The target is a protein from the Bacillaceae, annotated as a group-specific protein; the sequence used here may be just one of its domains.

Target sequence: MKKFTQLALTGAIVLGGLGMGAVADLPMVPGGQIQKAAAASAYGVSVNTTKANWTNSEGVHVMFKNDNSYEVKLVGQLQYLENGSWVNKGQSYEPYALPKEYFGYSLNPIGTDGTYRYRTAVYKVDSRAETFQGYVYTSNFYVK

The binder is a nanobody, and both chains are numbered sequentially, not by an antibody scheme.

Starting nanobody: EVQLVESGGGLVQAGGSLRLSCVASGITISNDNMAWYRQPPGNERDWVATIFLDITEYADSVKGRFTVSRDNAKNTLYLQMNSLEPEDTATYYCWDYQAKIWGQGTLVTVSS

Folding the sequences together gives this model.
């Protein structure tokens, strides 16, 4: 998203609900469960990596689609699976996406082997505020 | 200094074609995530097309008529616009998501 549209902040951001959006978690292989960008899709936003397997020296490519008729702010956080729990690893990125926009973003090379996901906090943007809607997650991806 | 410079705009009749260019200097764009946007007169910018590696995506209003491409040897992003309609009238901008820079824009006017 373009920086000049990021100045739409007008008020306090209200975090609603617990971080588990109704559906945003389970891209799965065909024949089993949901294997789709829609499992990585909630609040009108889809997110996924361009492939599941990455080397530790390449940047990870994440694709976003804003299917809403309104602008969103997307706050991304790389997470690493450590001992059964997800922990934050790396910095957040805060792009904006126009209605219907589809774009990609390259993370820096991760450098550490493991299982990862990219969590995205979705905010609806209007003239008054950026209002938290919930989280969407990529499918798990693997670095080695 | 990093720059993106759009060119190729102009006046064209409906049904016609134009090819826009976005020449990059100070950076190499060959693997960058880049987009074309447009701003119709008196309106906000709209997303038109994205190119990332070998992935291309288009706004529904231009799908099938517009093609985004890249020539790495010329460090140039292109937008081929066919079957132009008056609704395509706008200033067209290129954007590099990695460098976070805009071009200055090139005006396309489509007459009926």
């Amino acid at each position: 998203m373009k920086k000049f549209t990021q100045l739409a902040l007008t008020g306090a951001i209200v975090l609603g609900g617990l971080g588990m959006g109704a559906v945003a978690d389970l891209p799965m292989v065909p024949g089993g469960q949901i294997q789709k960008a829609a499992a990585a899709s909630a609040y009108g936003v889809s997110v996924n990596t361009t492939k599941a397997n990455w080397t530790n020296s390449e940047g990870v490519h994440v694709m976003f689609k804003n299917d809403n008729s309104y602008e969103v702010k997307l706050v991304g956080q790389l997470q690493y699976l450590e001992n059964g729990s997800w922990v934050n690893k790396g910095q957040s990125y805060e792009p904006y996406a126009l209605p219907k926009e589809y774009f990609g973003y390259s993370l820096n090379p991760i450098g550490t082997d493991g299982t990862y996901r990219y969590r995205t906090a979705v905010y609806k943007v209007d003239s008054r505020a950026e209002t938290f809607q919930g989280y969407v997650y990529t499918s798990n991806f693997y670095v080695k | 200094e990093v720059q993106l410079v759009e060119s190729g705009g102009g006046l064209v009749q409906a049904g016609g074609s134009l090819r826009l260019s976005c020449v990059a200097s100070g950076i190499t764009i060959s693997n960058d995530n880049m987009a074309w946007y447009r701003q119709p007169p008196g309106n906000e910018r709209d997303w038109v097309a994205t190119i990332f590696l070998d992935i291309t995506e288009y706004a529904d209003s231009v799908k099938g008529r517009f093609t985004v491409s890249r020539d790495n040897a010329k460090n140039t992003l292109y937008l081929q616009m066919n079957s132009l309609e008056p609704e395509d009238t706008a200033t067209y901008y290129c954007w590099d998501y990695q460098a976070k820079i805009w071009g200055q824009g090139t005006l396309v006017t489509v007459s009926s």

The site centres on a target strand running from Lys100 through Glu101, Tyr102, Phe103 and Gly104. It also takes in His61 and Met63 on another strand, and Phe4 and Leu98 in loops. Nothing here has been measured: every structure and outcome is computed. The starting nanobody is the current lead until a trial improves on it.

Trial 1. Does the variant with p.Asn33Tyr and p.Phe52Leu retain, exceed or fall short of the current lead's predicted binding?

Prediction: It falls far short. In the lead, Asn33 of CDR1 rests against target Gly104 and hydrogen-bonds to its backbone, while Phe52 of CDR2 lies against target His61, Met63 and Gly104. The variant cannot be placed reliably. Tyrosine may be too bulky so near the target backbone, but this trial cannot separate the two replacements.

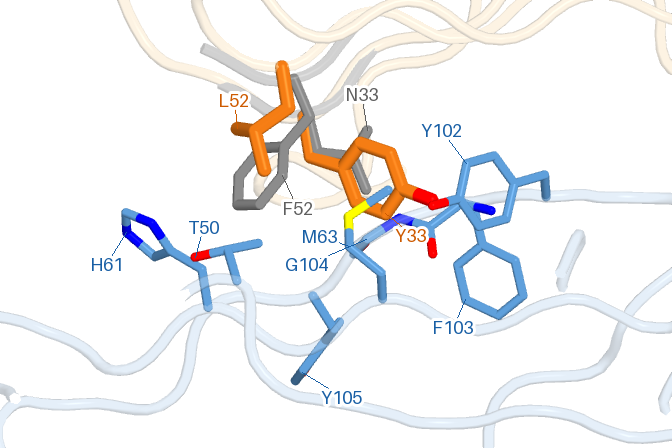
Replacements p.Asn33Tyr and p.Phe52Leu on the earlier pose near target His61, Met63 and Gly104, with old side chains gray, new ones orange and target residues blue. Here and below, any dashes link polar atoms that lie close in one sampled model; some don't hold up in repeat predictions, and the text doesn't count them.

Trial 2. Suppose p.Phe52Met were introduced. What would happen to binding?

Prediction: It would probably weaken greatly, and no dependable pose emerges. Methionine is hydrophobic too, but its flexible chain may be a poor substitute for a rigid ring against target His61, Met63 and Gly104.

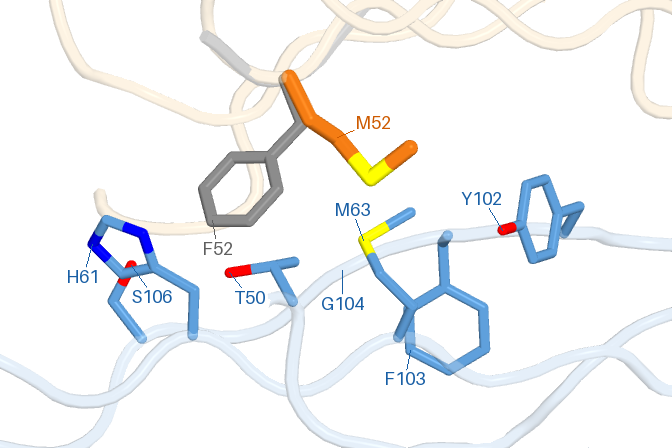
Replacement p.Phe52Met on the earlier pose, near target His61, Met63 and Gly104.

Trial 3. What is the expected effect of p.Thr50Gln on binding?

Prediction: Strongly negative. The binder's Thr50, in CDR2, hydrogen-bonds to the backbone of target Tyr102 and touches Phe103. With glutamine, the docking becomes uncertain. Its polar group sits farther out, probably overshooting a backbone that threonine reaches at close range.

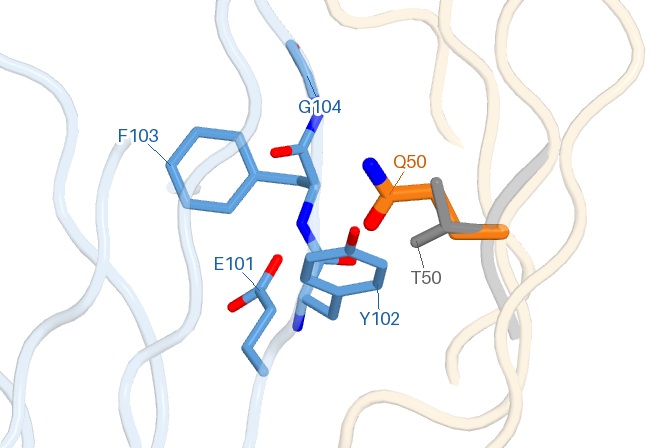
Replacement p.Thr50Gln on the earlier pose, beside target Tyr102 and Phe103.

Trial 4. Does p.Phe52His retain, exceed or fall short of the lead's predicted binding?

Prediction: It falls well short, with no trustworthy placement. Histidine keeps a flat ring but makes it polar, which may suit the surface around target Met63 and Gly104 poorly.

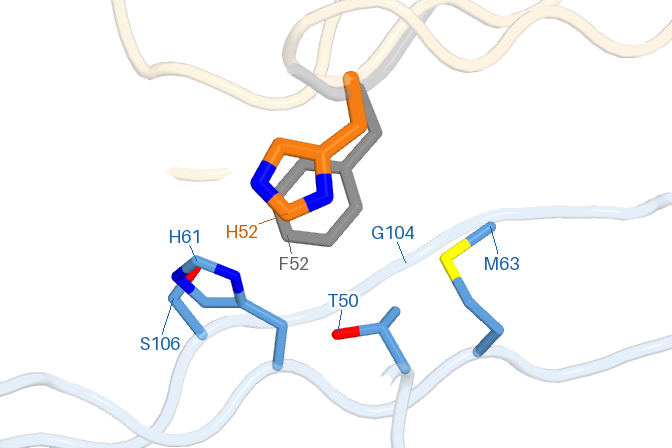
Replacement p.Phe52His on the earlier pose, near target His61, Met63 and Gly104.

Trial 5. Suppose p.Leu53Ser and p.Ile55Met were introduced together. How would binding respond?

Prediction: It would probably weaken sharply. These CDR2 residues lie against target His61 and Met63, respectively, and the variant's position is left unresolved. Serine removes nonpolar surface and methionine trades a branched chain for a flexible one; either could be responsible.

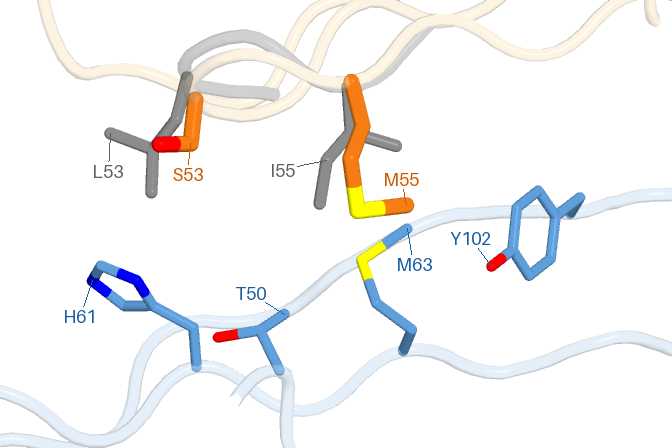
Replacements p.Leu53Ser and p.Ile55Met on the earlier pose, near target His61 and Met63.

Trial 6. What effect should p.Thr50Trp have on binding?

Prediction: A strongly negative one. No convincing complex forms in the model. The large indole probably cannot fit where threonine approaches target Tyr102 and Phe103.

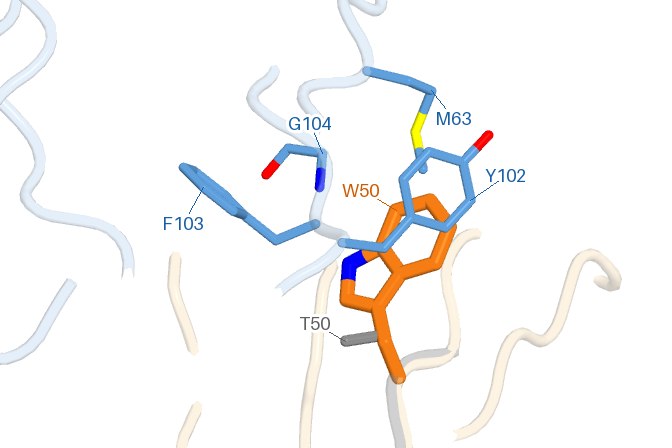
Replacement p.Thr50Trp on the earlier pose, near target Tyr102, Phe103 and Gly104.

Trial 7. Does p.Thr50Pro retain, exceed or fall short of the lead's predicted binding?

Prediction: It falls far short, and its pose is doubtful. Proline is compact, so small size alone seems insufficient. It has no hydroxyl to offer the backbone of target Tyr102 and may also distort the binder's own strand.

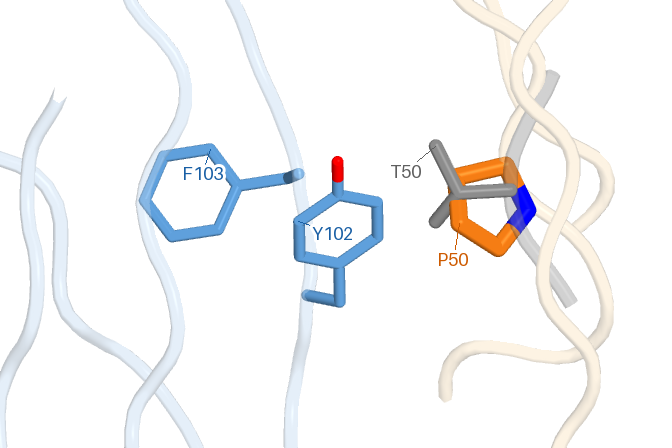
Replacement p.Thr50Pro beside target Tyr102 and Phe103.

Trial 8. Suppose p.Tyr97Phe were introduced. What would become of binding?

Prediction: It would probably weaken greatly. Tyr97, in CDR3, hydrogen-bonds to target Glu101 and leans on Phe103. Phenylalanine lacks only the hydroxyl, yet the variant has no reliable pose. This suggests that the bond matters, and that a bare ring is a poor neighbour for the carboxylate.

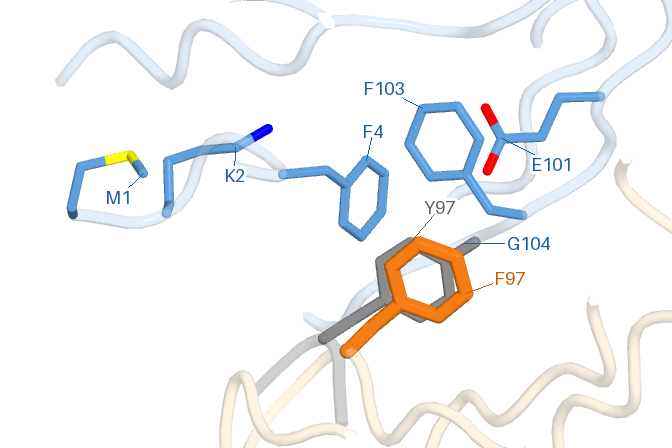
Replacement p.Tyr97Phe near target Phe4, Glu101 and Phe103.

Trial 9. What is the expected effect of p.Asn33Gln on binding?

Prediction: Negative. The binder's placement becomes unclear. Glutamine keeps the amide but adds a methylene, which may carry it past the spot where asparagine bonds to the backbone of target Gly104.

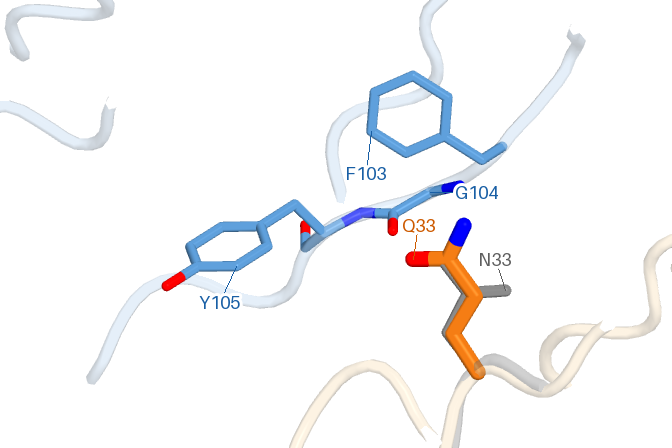
Replacement p.Asn33Gln on the earlier pose, near target Phe103, Gly104 and Tyr105.

Trial 10. Does the variant with p.Thr50Ser and p.Glu57Leu retain, exceed or fall short of the lead's predicted binding?

Prediction: It exceeds it by a wide margin and becomes the current lead, carrying both replacements forward. The pose shifts, but Ser50 keeps threonine's hydrogen bond to the backbone of target Tyr102 and its contact with Phe103. In CDR2, Leu57 rests on Tyr102 as glutamate did. Dropping a methyl may ease the approach, and losing a negative charge may help near target Glu101, but neither replacement can be credited alone.

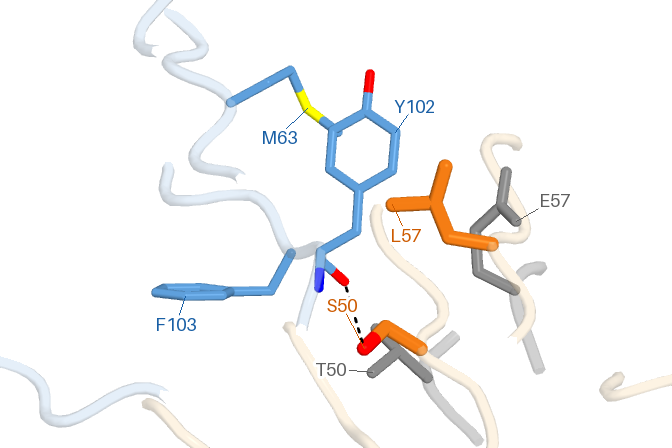
Replacements p.Thr50Ser and p.Glu57Leu near target Met63, Tyr102 and Phe103.

Trial 11. Suppose p.Phe52Tyr and p.Leu53Ser were introduced. What would happen to binding?

Prediction: It would probably weaken severely. In the current lead, Phe52 reaches target Tyr105 and Ser106 as well as His61, Met63 and Gly104, and Leu53 covers His61. The variant finds no secure position. Both replacements add polarity to this patch, a plausible cost, though their shares are unknown.

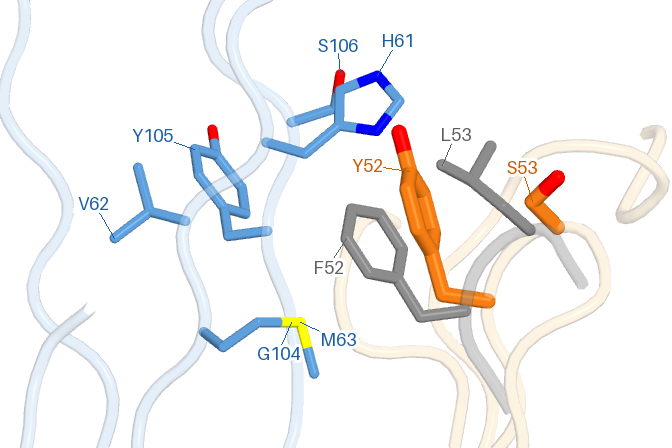
Replacements p.Phe52Tyr and p.Leu53Ser on the earlier pose, near target His61, Met63 and Gly104 to Ser106.

Trial 12. How should p.Leu57Lys affect binding?

Prediction: Positively, and this variant becomes the current lead. Lys57 still lies against target Tyr102; its methylenes can cover a ring while its charged tip stays in water. Elsewhere, binder Gln98 gains a hydrogen bond to the backbone of target Ser106, binder Trp47 meets target Leu98, and binder Lys100 meets target Tyr93. Binder Phe52 and Ile55 lose touch with target Tyr105 and Met63, respectively. The gain may come from this resettling, since no new bond from lysine explains it.

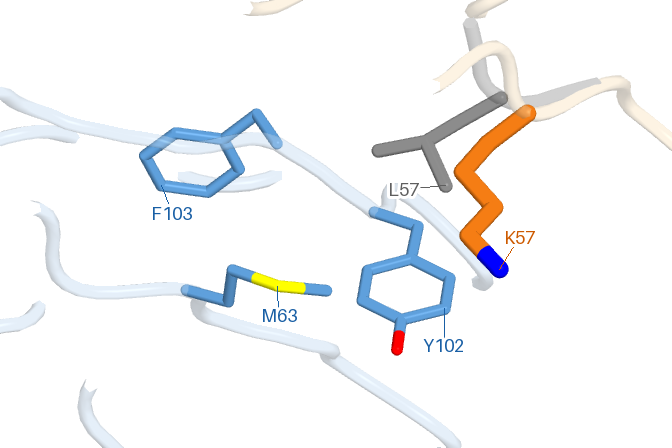
Replacement p.Leu57Lys near target Met63, Tyr102 and Phe103.

Trial 13. Does p.Tyr97Ile retain, exceed or fall short of the lead's predicted binding?

Prediction: It falls short. Isoleucine touches target Glu101 and Phe103 but cannot make tyrosine's hydrogen bond. The pose shifts, and binder Tyr37, Trp47 and Gln98 lose their packing against target Glu101, Leu98 and Tyr105, respectively. New contacts from binder Asn33, Ser50 and Phe52 apparently fail to compensate. As with phenylalanine, the missing hydroxyl is a likely cause.

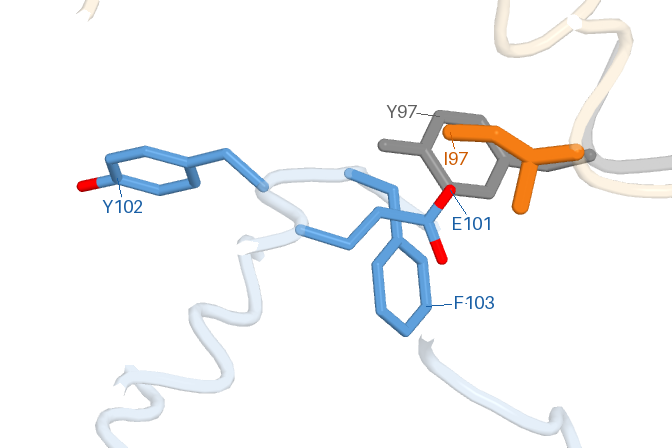
Replacement p.Tyr97Ile near target Glu101, Tyr102 and Phe103, with the old binder laid onto the new pose.

Trial 14. Suppose p.Ser50Asp and p.Lys57Glu were introduced. How would binding fare?

Prediction: It would probably weaken greatly, with the docking left in doubt. Both positions contact target Tyr102 in the lead. Aspartate cannot normally donate a hydrogen bond as serine does, and its charge would be costly to bury. Glutamate at 57 docks well in the starting design, so aspartate is the likelier culprit, though it is not tested alone.

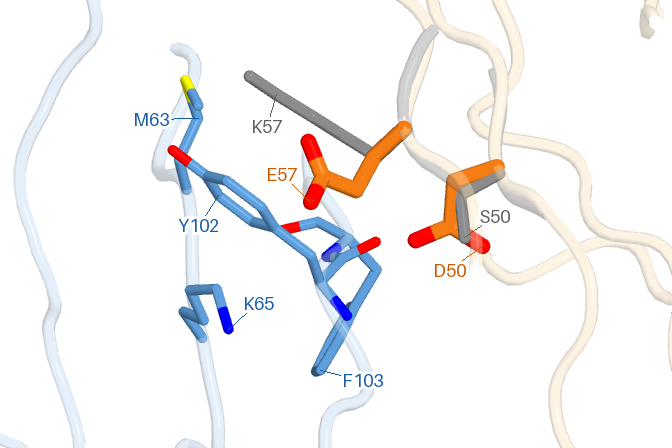
Replacements p.Ser50Asp and p.Lys57Glu on the earlier pose, near target Met63, Lys65, Tyr102 and Phe103.

Trial 15. What is the expected effect of p.Phe52Met on the current lead's binding?

Prediction: Strongly negative. Phe52 here sits against target Met63, Phe103 and Gly104, and methionine again yields no credible pose. The changes at binder positions 50 and 57 do not appear to make room for a flexible, unbranched substitute.

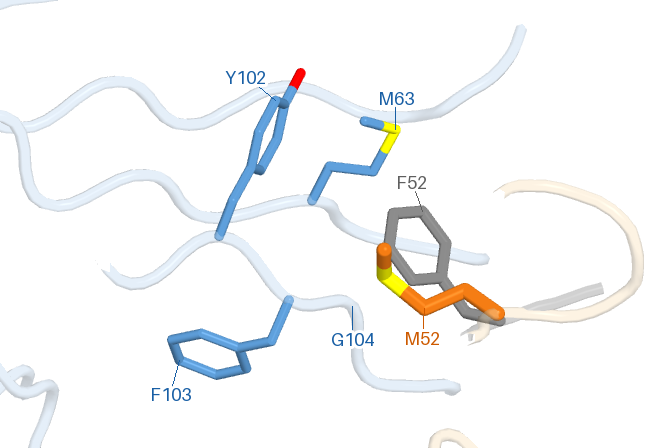
Replacement p.Phe52Met on the earlier pose, near target Met63, Phe103 and Gly104.

Trial 16. Does p.Asn33Ser retain, exceed or fall short of the lead's predicted binding?

Prediction: It exceeds it and becomes the current lead. Serine keeps the hydrogen bond to the backbone of target Gly104 while shedding asparagine's packing there. Binder Phe52 regains target Tyr105 and Ser106, and Ile55 regains Met63. A shorter side chain may let CDR2 settle closer, consistent with the loss seen for the longer glutamine.

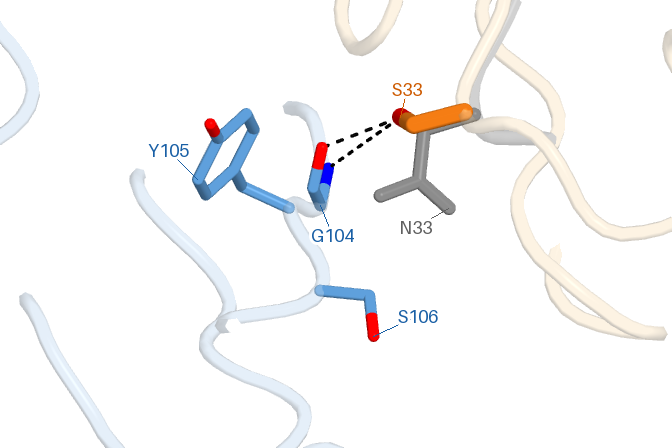
Replacement p.Asn33Ser beside target Gly104, Tyr105 and Ser106.

Trial 17. Suppose p.Ser50Lys were introduced. What would happen to binding?

Prediction: It would probably weaken greatly. The binder adopts a different pose, in which Lys50 forms a salt bridge with target Glu71 instead of serine's contacts with Tyr102 and Phe103. A long, charged side chain presumably cannot fit the original site, and the new ion pair does not repay the loss.

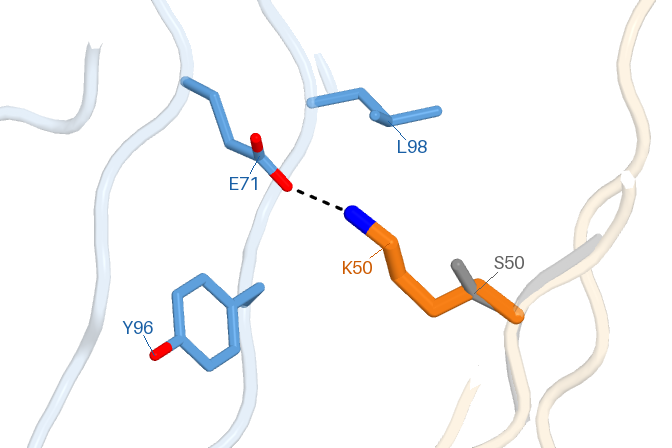
Replacement p.Ser50Lys near target Glu71, Tyr96 and Leu98, with the old binder laid onto the new pose.

Trial 18. What is the expected effect of p.Phe52Leu on binding?

Prediction: Neutral, so the current lead stays. Leucine keeps target His61 and Gly104 but loses Met63, Tyr105 and Ser106, while binder Ile55 picks up the target's Thr50. A branched hydrophobic side chain seems sufficient in this setting. That casts suspicion on Tyr33 in trial 1, although the surrounding binder differs.

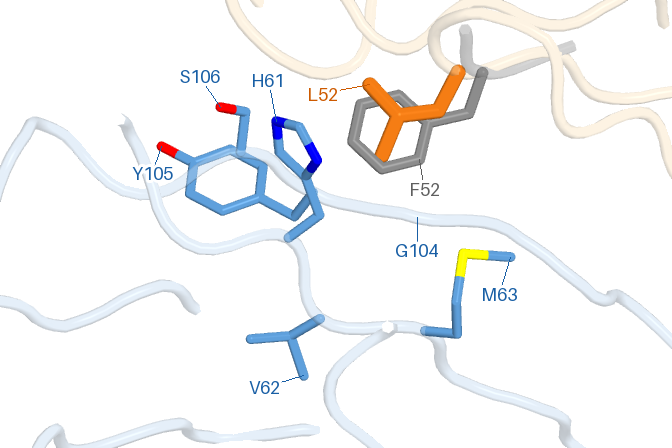
Replacement p.Phe52Leu near target His61, Met63 and Gly104 to Ser106.

The best design overall comes from trial 16. It differs from the start by p.Asn33Ser, p.Thr50Ser and p.Glu57Lys, has a confidently modelled interface, and is predicted to bind far better.

Final nanobody: EVQLVESGGGLVQAGGSLRLSCVASGITISNDSMAWYRQPPGNERDWVASIFLDITKYADSVKGRFTVSRDNAKNTLYLQMNSLEPEDTATYYCWDYQAKIWGQGTLVTVSS

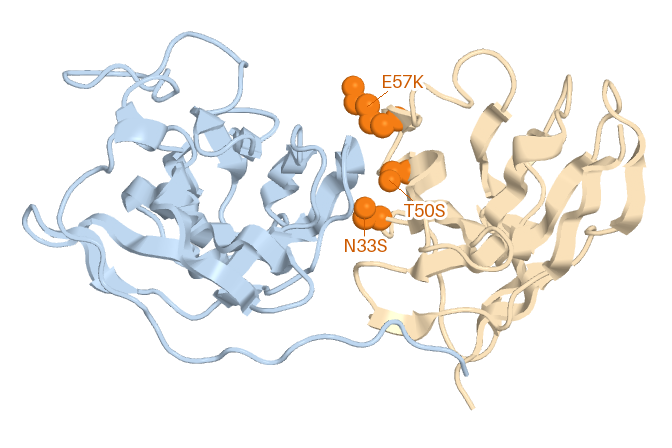
The whole final complex, with the target pale blue, the binder pale orange and the side chains that differ from the start as orange spheres.

The predictions favor small hydrogen-bonding side chains at binder positions 33 and 50, facing the backbone of target Gly104 and Tyr102. Serine serves at both. Longer side chains fare poorly at either, as does proline at 50. Position 97 favors tyrosine, which bonds to target Glu101 while resting on Phe103; purely nonpolar substitutes are best avoided.

Over target His61, Met63 and Gly104, position 52 favors phenylalanine, or leucine in the final setting, but not methionine or histidine. Leu53 and Ile55 are sensible to keep, though they are changed only in pairs of replacements. Against target Tyr102, position 57 accepts varied side chains, with lysine preferred to leucine.

The modelled interface also rests on untested binder residues: framework Tyr37 and Trp47 around target Glu101, Arg45 and Trp102 at target Phe4, and CDR3 Gln98 and Lys100 at target Ser106 and Tyr93. Overall, the predictions favor a close approach to the target's strand through short polar side chains, with hydrophobic packing alongside and no added bulk or charge at position 50.